Side-chain changes in a minibinder designed against a Gat-family PTS IIB component

The target was the IIB component of a Gat-family phosphotransferase system (PTS) from Eubacteriaceae, or possibly one domain of that protein. The site combined helical surface with neighboring loops and a strand residue, and the binder was an 86-residue helical miniprotein.

Target sequence: MAKKILVACGTAIATSTVVAKKIEKICKEKGIDCMTVQCKASEALSKAKTLKPDVIVSTTQIPEGSGVPVINGRSFLTGVKLQETIDELMEVLGK

Starting binder sequence: GLTDEDIENMTKEEMQAFIRRNEDKYDRVADKAENGELDDEEDARFFRDTMKVQERLAELDPDDGGDEYRARKAYFRAQRRAIRRL

All structures and effects on binding described here were computed, and none was measured. At the start, binder helix 2 lay against target T59, T60, R74, V80, K81 and E84, helix 3 touched T78, and helix 4 rested on T15, V18 and L77. Each step changed the best design so far, called the parent. Changes always refer to the binder.

Step 1, Q54L + A71Y, left predicted affinity about the same. On helix 3, L54 rested on target T78 as the glutamine had. On helix 4, Y71 kept the alanine's contact with target V18 and added a hydrogen bond to K21. Binder Y26, E34 and N35 gained contacts with target T78, T11 and T60, respectively, but binder D31 lost its salt bridge to target R74, which may have offset the gains. The starting design remained the parent.

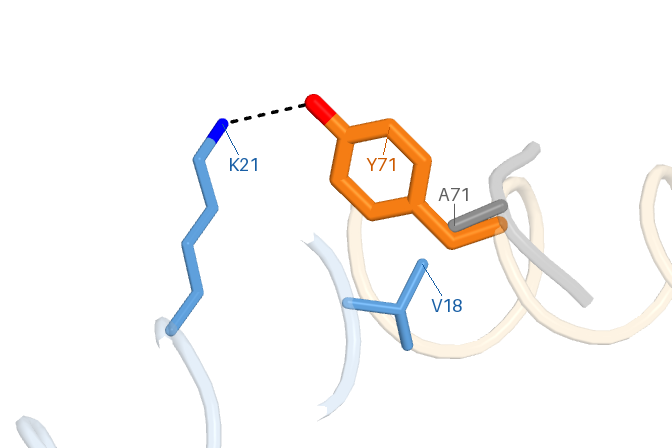
A71Y near target V18 and K21, with the old binder laid onto the new pose, the old side chain gray, the new one orange and target residues blue. Only one of the repeated predictions is pictured each time, with dashes for its possible hydrogen bonds; some don't hold up in repeat predictions, and the text doesn't count them.

Step 2, G1S + D27E + Y75F, gave a better predicted binder. Position 1, in a loop, made no lasting target contact in either form. On helix 2, D27 had formed a salt bridge and a backbone hydrogen bond with target R74. The longer E27 kept the salt bridge, hydrogen-bonded to target N72 instead and reached V80. On helix 4, Y75 had touched target T15 and L77, whereas F75 lay against R74, L77 and T78, a patch whose nonpolar portions may suit a ring without a hydroxyl. Binder Y26 also met target V80, and a hydrogen bond to target T60 passed from binder D31 to E34. No change could be credited alone, and all three were carried forward.

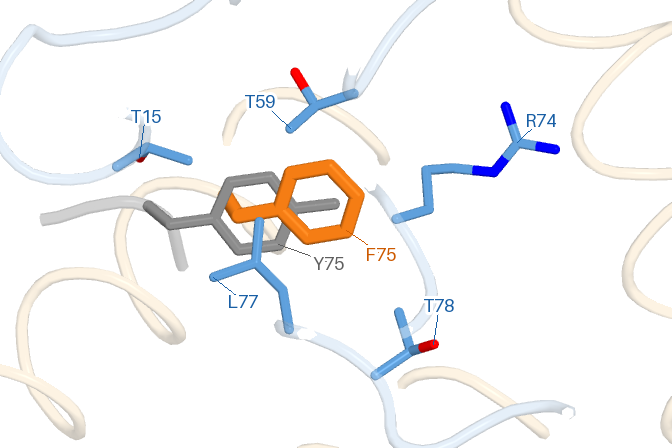
Y75F with target T15, T59, R74, L77 and T78.

In step 3, R20D + A71I + F76V, predicted affinity decreased sharply, and the binder could not be placed reliably. In the parent, R20 on helix 2 had no persistent target contact, while on helix 4, A71 touched target A14 and V18 and binder F76 touched T78. Isoleucine and valine both branch near the backbone and favor helices less than the residues they replaced, so helix 4 may have suffered. The parent was kept.

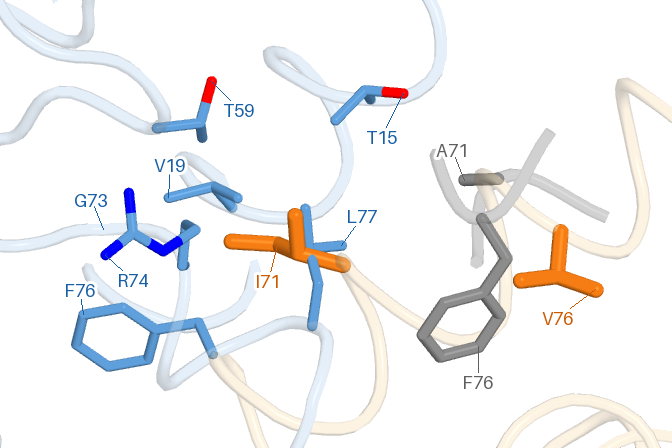
A71I and F76V laid onto the parent's pose, with target T15, V19, T59, G73, R74, F76 and L77.

With step 4, E34D + Q54M, the modelled interface improved. E34 on helix 2 had hydrogen-bonded to target T60 and the backbone of Q61, rested on T60 and formed a salt bridge with R74. D34 preserved all of this and also packed against Q61, suggesting that the shorter acid fitted more snugly beside this loop. M54 stayed on target T78, whose methyl group offers a plausible partner for a flexible nonpolar chain. Binder I19 left target V80, and binder R72 no longer sat near the like charge of target K22. Both changes entered the parent, their contributions unresolved.

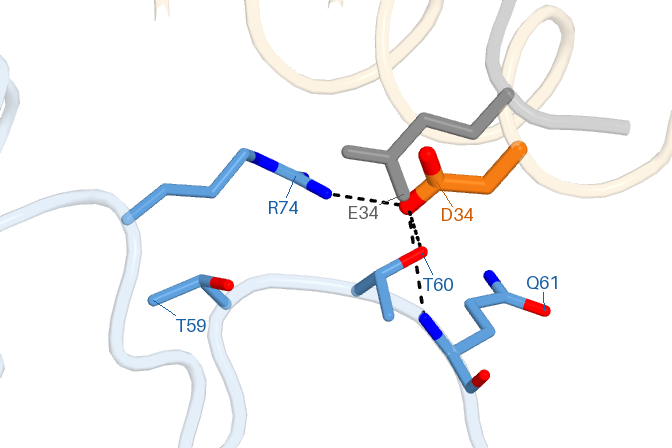
E34D with target T59, T60, Q61 and R74.

Step 5, D24E + F75Q + Q79W, was predicted to destabilize the complex severely and gave no trustworthy pose. D24 on helix 2 had formed a salt bridge with target K81, F75 had covered R74 and L77, and Q79 on helix 4 had only grazed R74. Glutamine removed an aromatic surface from the interface, tryptophan added considerable bulk nearby, and the longer acid may have altered the salt bridge. Any of these could have been responsible, and none was retained.

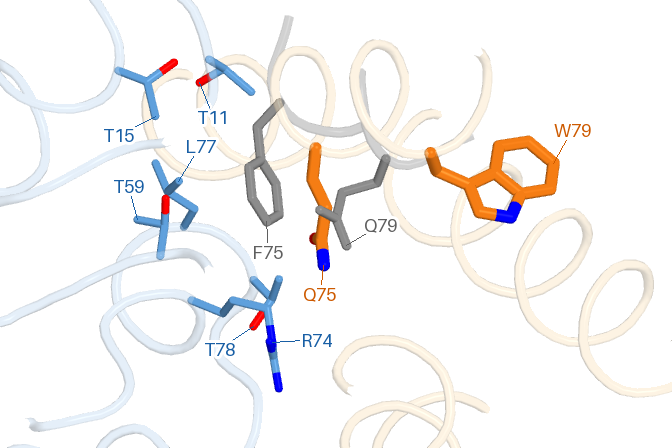
F75Q and Q79W laid onto the parent's pose, with target T11, T15, T59, R74, L77 and T78.

Step 6, E23H + A30D, yielded a much poorer predicted binder, without a dependable binding mode. On helix 2, E23 had lain against target K81 and A30 against R74. Histidine gave up a negative charge beside a lysine. Aspartate might seem a good partner for R74, but binder E27, D31 and D34 already surrounded that arginine, and another acid may have brought crowding and repulsion. The variant was dropped.

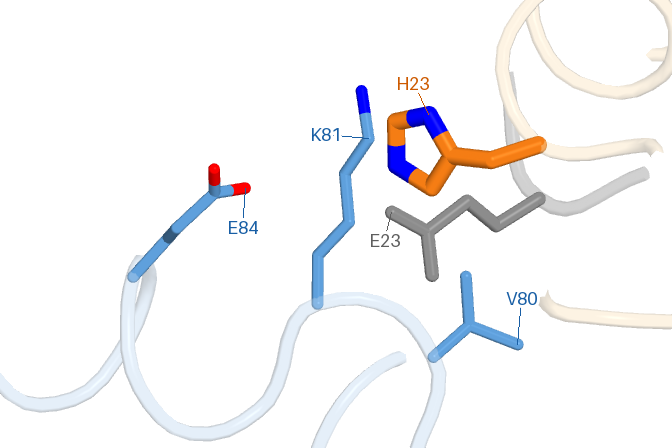
E23H laid onto the parent's pose, with target V80, K81 and E84.

The variant from step 7, D31Y + A71Y + A78Q, was predicted to bind more weakly. D31 on helix 2 had formed a salt bridge with target R74, whereas Y31 lay on Q61. On helix 4, Y71 touched target A14 as well as V18, and Q78 replaced the alanine's packing on target T11 with a hydrogen bond. Binder E27, D63 and F75 gained contacts with target K81, K22 and T15, respectively, while binder E68 stopped packing on K22. Target R74 also lost its salt bridge with binder E27 and its contact with A30. This loosening around R74 probably outweighed the gains, and the parent stood.

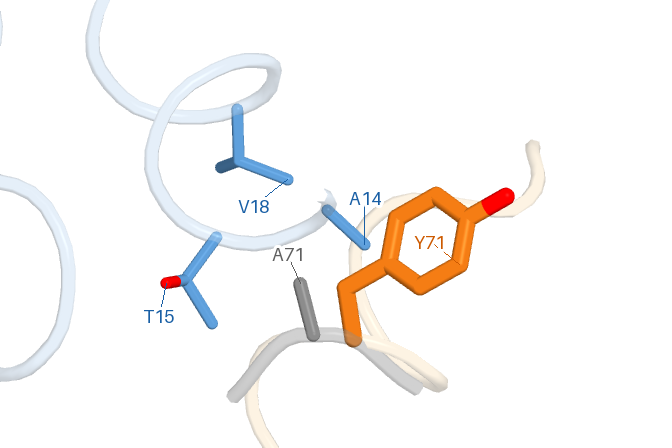
A71Y with target A14, T15 and V18.

Step 8, D67E, was predicted to stabilize the complex. D67 on helix 4 had only brushed target V18. With an extra methylene group, E67 packed against V18 and formed a salt bridge with target K21, and elsewhere binder N35 came to rest on target Q61. Because this change was made alone, the gain could be assigned to it, most likely because the same charge now had enough reach. E67 was carried forward.

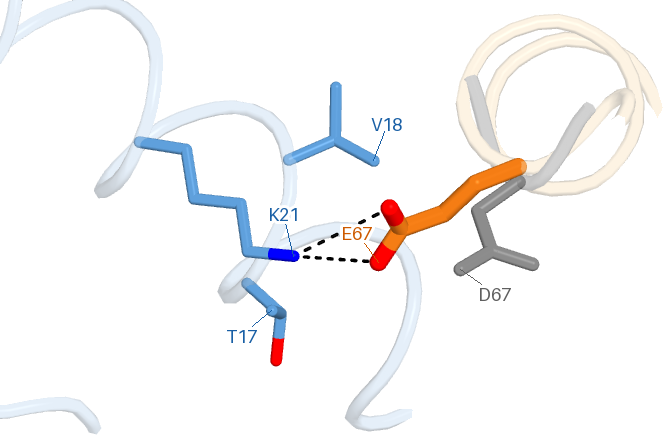
D67E with target T17, V18 and K21.

After step 9, D34N + E67W + R72F, the modelled interface deteriorated greatly, and the binder's placement became uncertain. Each change removed a charged residue that had contacted the target. D34 had linked target T60, Q61 and R74, E67 had paired with K21, and R72 on helix 4 had packed on L77 and hydrogen-bonded to its backbone. Asparagine and tryptophan cannot form salt bridges, and a phenyl ring cannot replace arginine's hydrogen bond, so several polar anchors were probably lost together. The parent was unchanged.

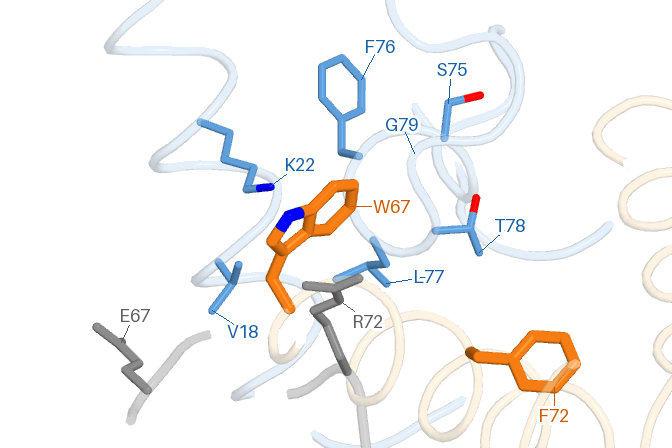
E67W and R72F laid onto the parent's pose, with target V18, K22, S75, F76, L77, T78 and G79.

Step 10, A33L + M51I + K73M, produced a design predicted to bind more tightly. These positions, on helices 2, 3 and 4, respectively, made no sustained contact with the target before or after, so the contacts did not explain the result. Better packing within the binder was one untested possibility. All three changes passed into the parent.

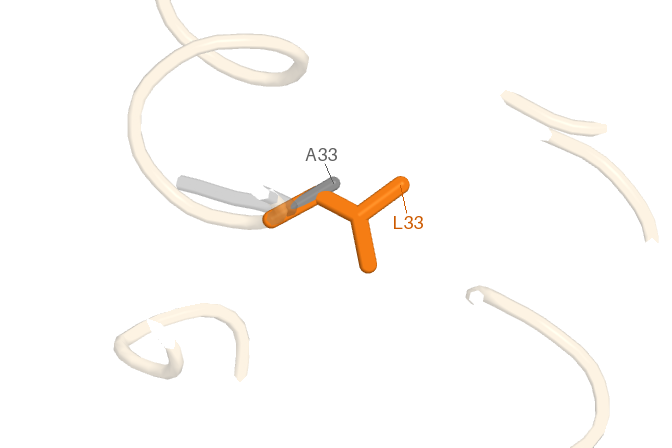
A33L, with no target residue close enough to be drawn.

Step 11, E27R + A71F, greatly decreased predicted affinity and left no credible pose. E27 had engaged target N72, R74 and V80, and arginine would put a positive charge beside R74 in place of a salt bridge. F71 put a large ring where alanine had met target V18, although the similarly sized tyrosine had been accommodated in step 1. The charge reversal therefore seemed the likelier cause. Neither change was kept.

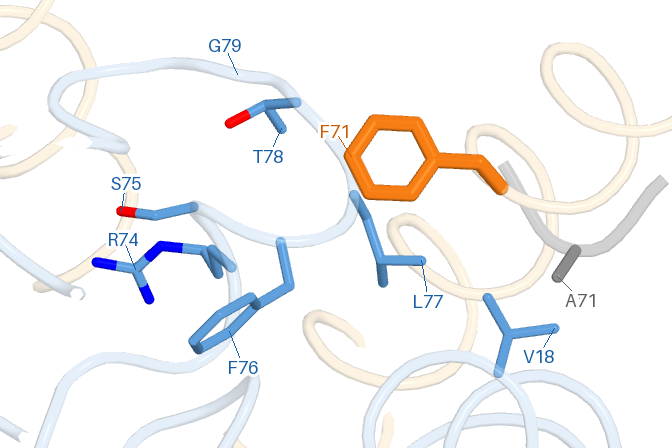
A71F laid onto the parent's pose, with target V18, R74, S75, F76, L77, T78 and G79.

Step 12, E23D + A71E, gave a far poorer predicted binder. E23 had touched target V80 and K81, albeit near the like charge of E84, while the shorter D23 reached only V80. E71 gave up the alanine's contact with target V18 and formed a salt bridge with K22. Binder D34 and N35 both lost hold of target Q61. The new ion pair apparently could not compensate for these losses across the site, and the variant was set aside.

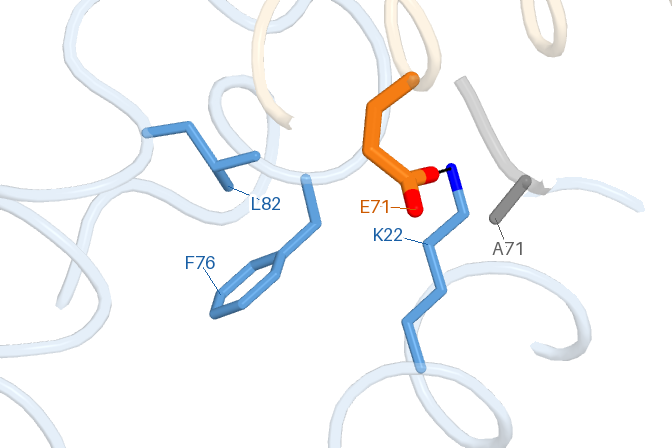
A71E with target K22, F76 and L82, the old binder laid onto the new pose.

Step 13, E23D + D34S + R72Y, was predicted to bind much more weakly, with no reliable arrangement of the two proteins. Besides shortening the acid beside target K81, it replaced D34 with a serine unable to form a salt bridge with target R74. Tyrosine may also have been unable to reproduce the hydrogen bond from binder R72 to the backbone of target L77. The parent was retained.

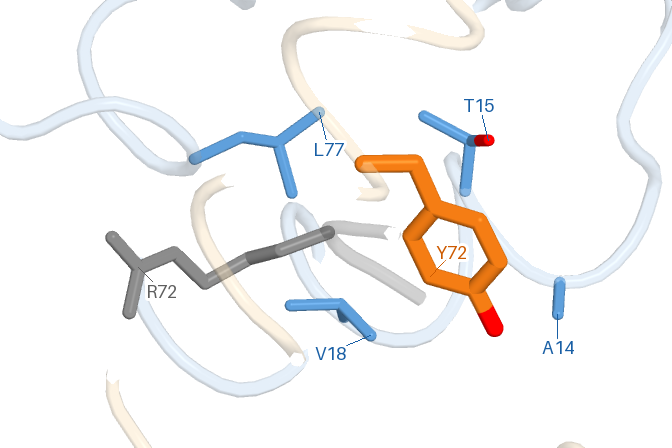
R72Y with target A14, T15, V18 and L77.

In step 14, E27Y + D34N + N35T, the modelled interface deteriorated markedly, and no pose could be trusted. E27 and D34 had both formed salt bridges with target R74, and N35 had rested on Q61. Asparagine resembles aspartate in shape but lacks its charge, and tyrosine is also neutral, so lost pairing with R74 was a plausible cause. These changes were discarded.

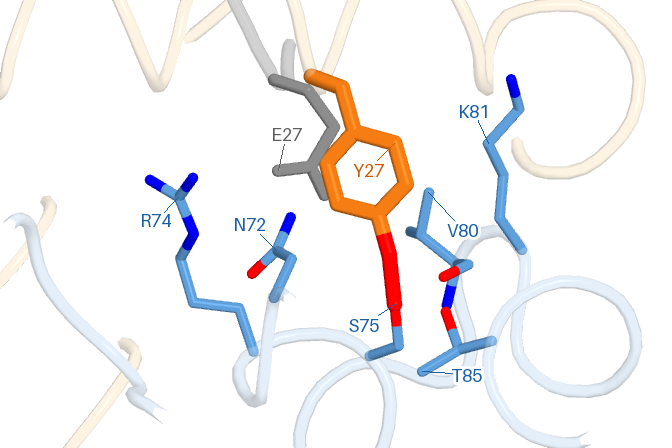
E27Y with target N72, R74, S75, V80, K81 and T85.

Step 15, Y26D + E27I + E67L, was predicted to destabilize the complex strongly, leaving its geometry in doubt. Y26 on helix 2 had covered target T78 and V80, a surface poorly suited to a small charged residue. Conversely, I27 and L67 put hydrocarbon where acids had paired with target R74 and K21. All three looked chemically mismatched, and none was adopted.

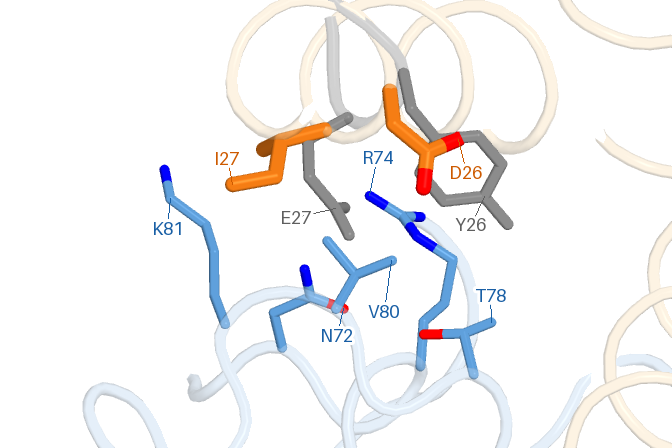
E27I and Y26D laid onto the parent's pose, with target N72, R74, T78, V80 and K81.

With step 16, E27R + E67Q + F76Y, predicted affinity decreased steeply, and the binder lacked a convincing placement. Arginine again reversed the charge facing target R74, and glutamine kept the length of E67 but not the charge that paired with target K21. Binder F76 had only skimmed target L77 and T78, so the lost acids seemed a likelier cause than the added hydroxyl. The parent was kept.

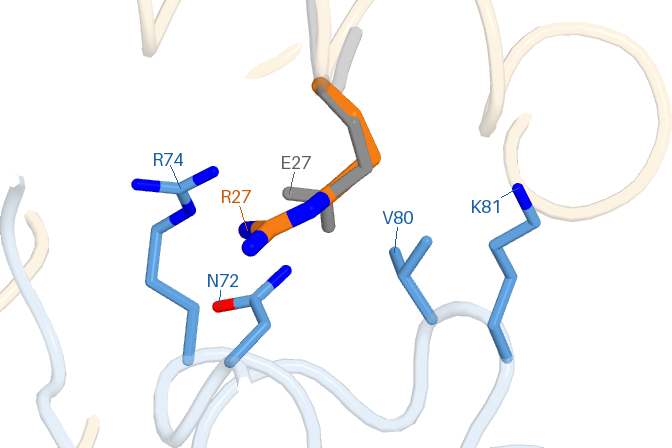
E27R laid onto the parent's pose, with target N72, R74, V80 and K81.

The best design overall came from step 10 and carried G1S + D27E + A33L + E34D + M51I + Q54M + D67E + K73M + Y75F. It was a far better predicted binder than the start, and its interface was modelled with confidence.

Final binder sequence: SLTDEDIENMTKEEMQAFIRRNEDKYERVADKLDNGELDDEEDARFFRDTIKVMERLAELDPDDGGEEYRARMAFFRAQRRAIRRL

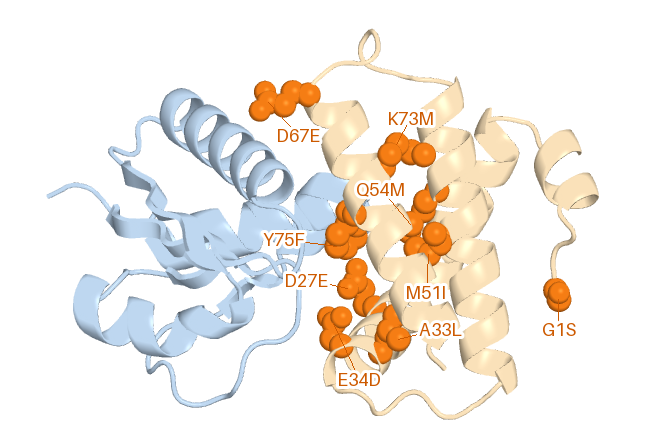
The whole final complex, with the target pale blue, the binder pale orange and side chains that differ from the start as orange spheres.

The predictions favored acids of suitable length facing the target's basic residues. Binder E27, D31 and D34 surrounded target R74, with the small A30 packed against it. E27 also reached target N72 and V80, and D34 held the T60 and Q61 loop. Binder E23 and D24 faced target K81, while E67 and E68 paired with target K21 and K22. Nonpolar packing came from binder Y26 on target T78 and V80, M54 on T78, A71 on V18 and F75 on R74, L77 and T78. Binder R72 supplied a hydrogen bond to the backbone of target L77.

The predictions disfavored variants that neutralized or reversed the acids at binder positions 27, 31, 34 and 67, shortened or replaced E23, put an acid at 30, made 26 or 75 small or strongly polar, or put an aromatic ring at 72. No variant that replaced A71 improved on its parent. Only D67E was tested alone, so the other preferences were inferred from combined changes. Overall, the models favored preserving the acidic cluster around target R74 and the packing beside it over trading them for new contacts elsewhere.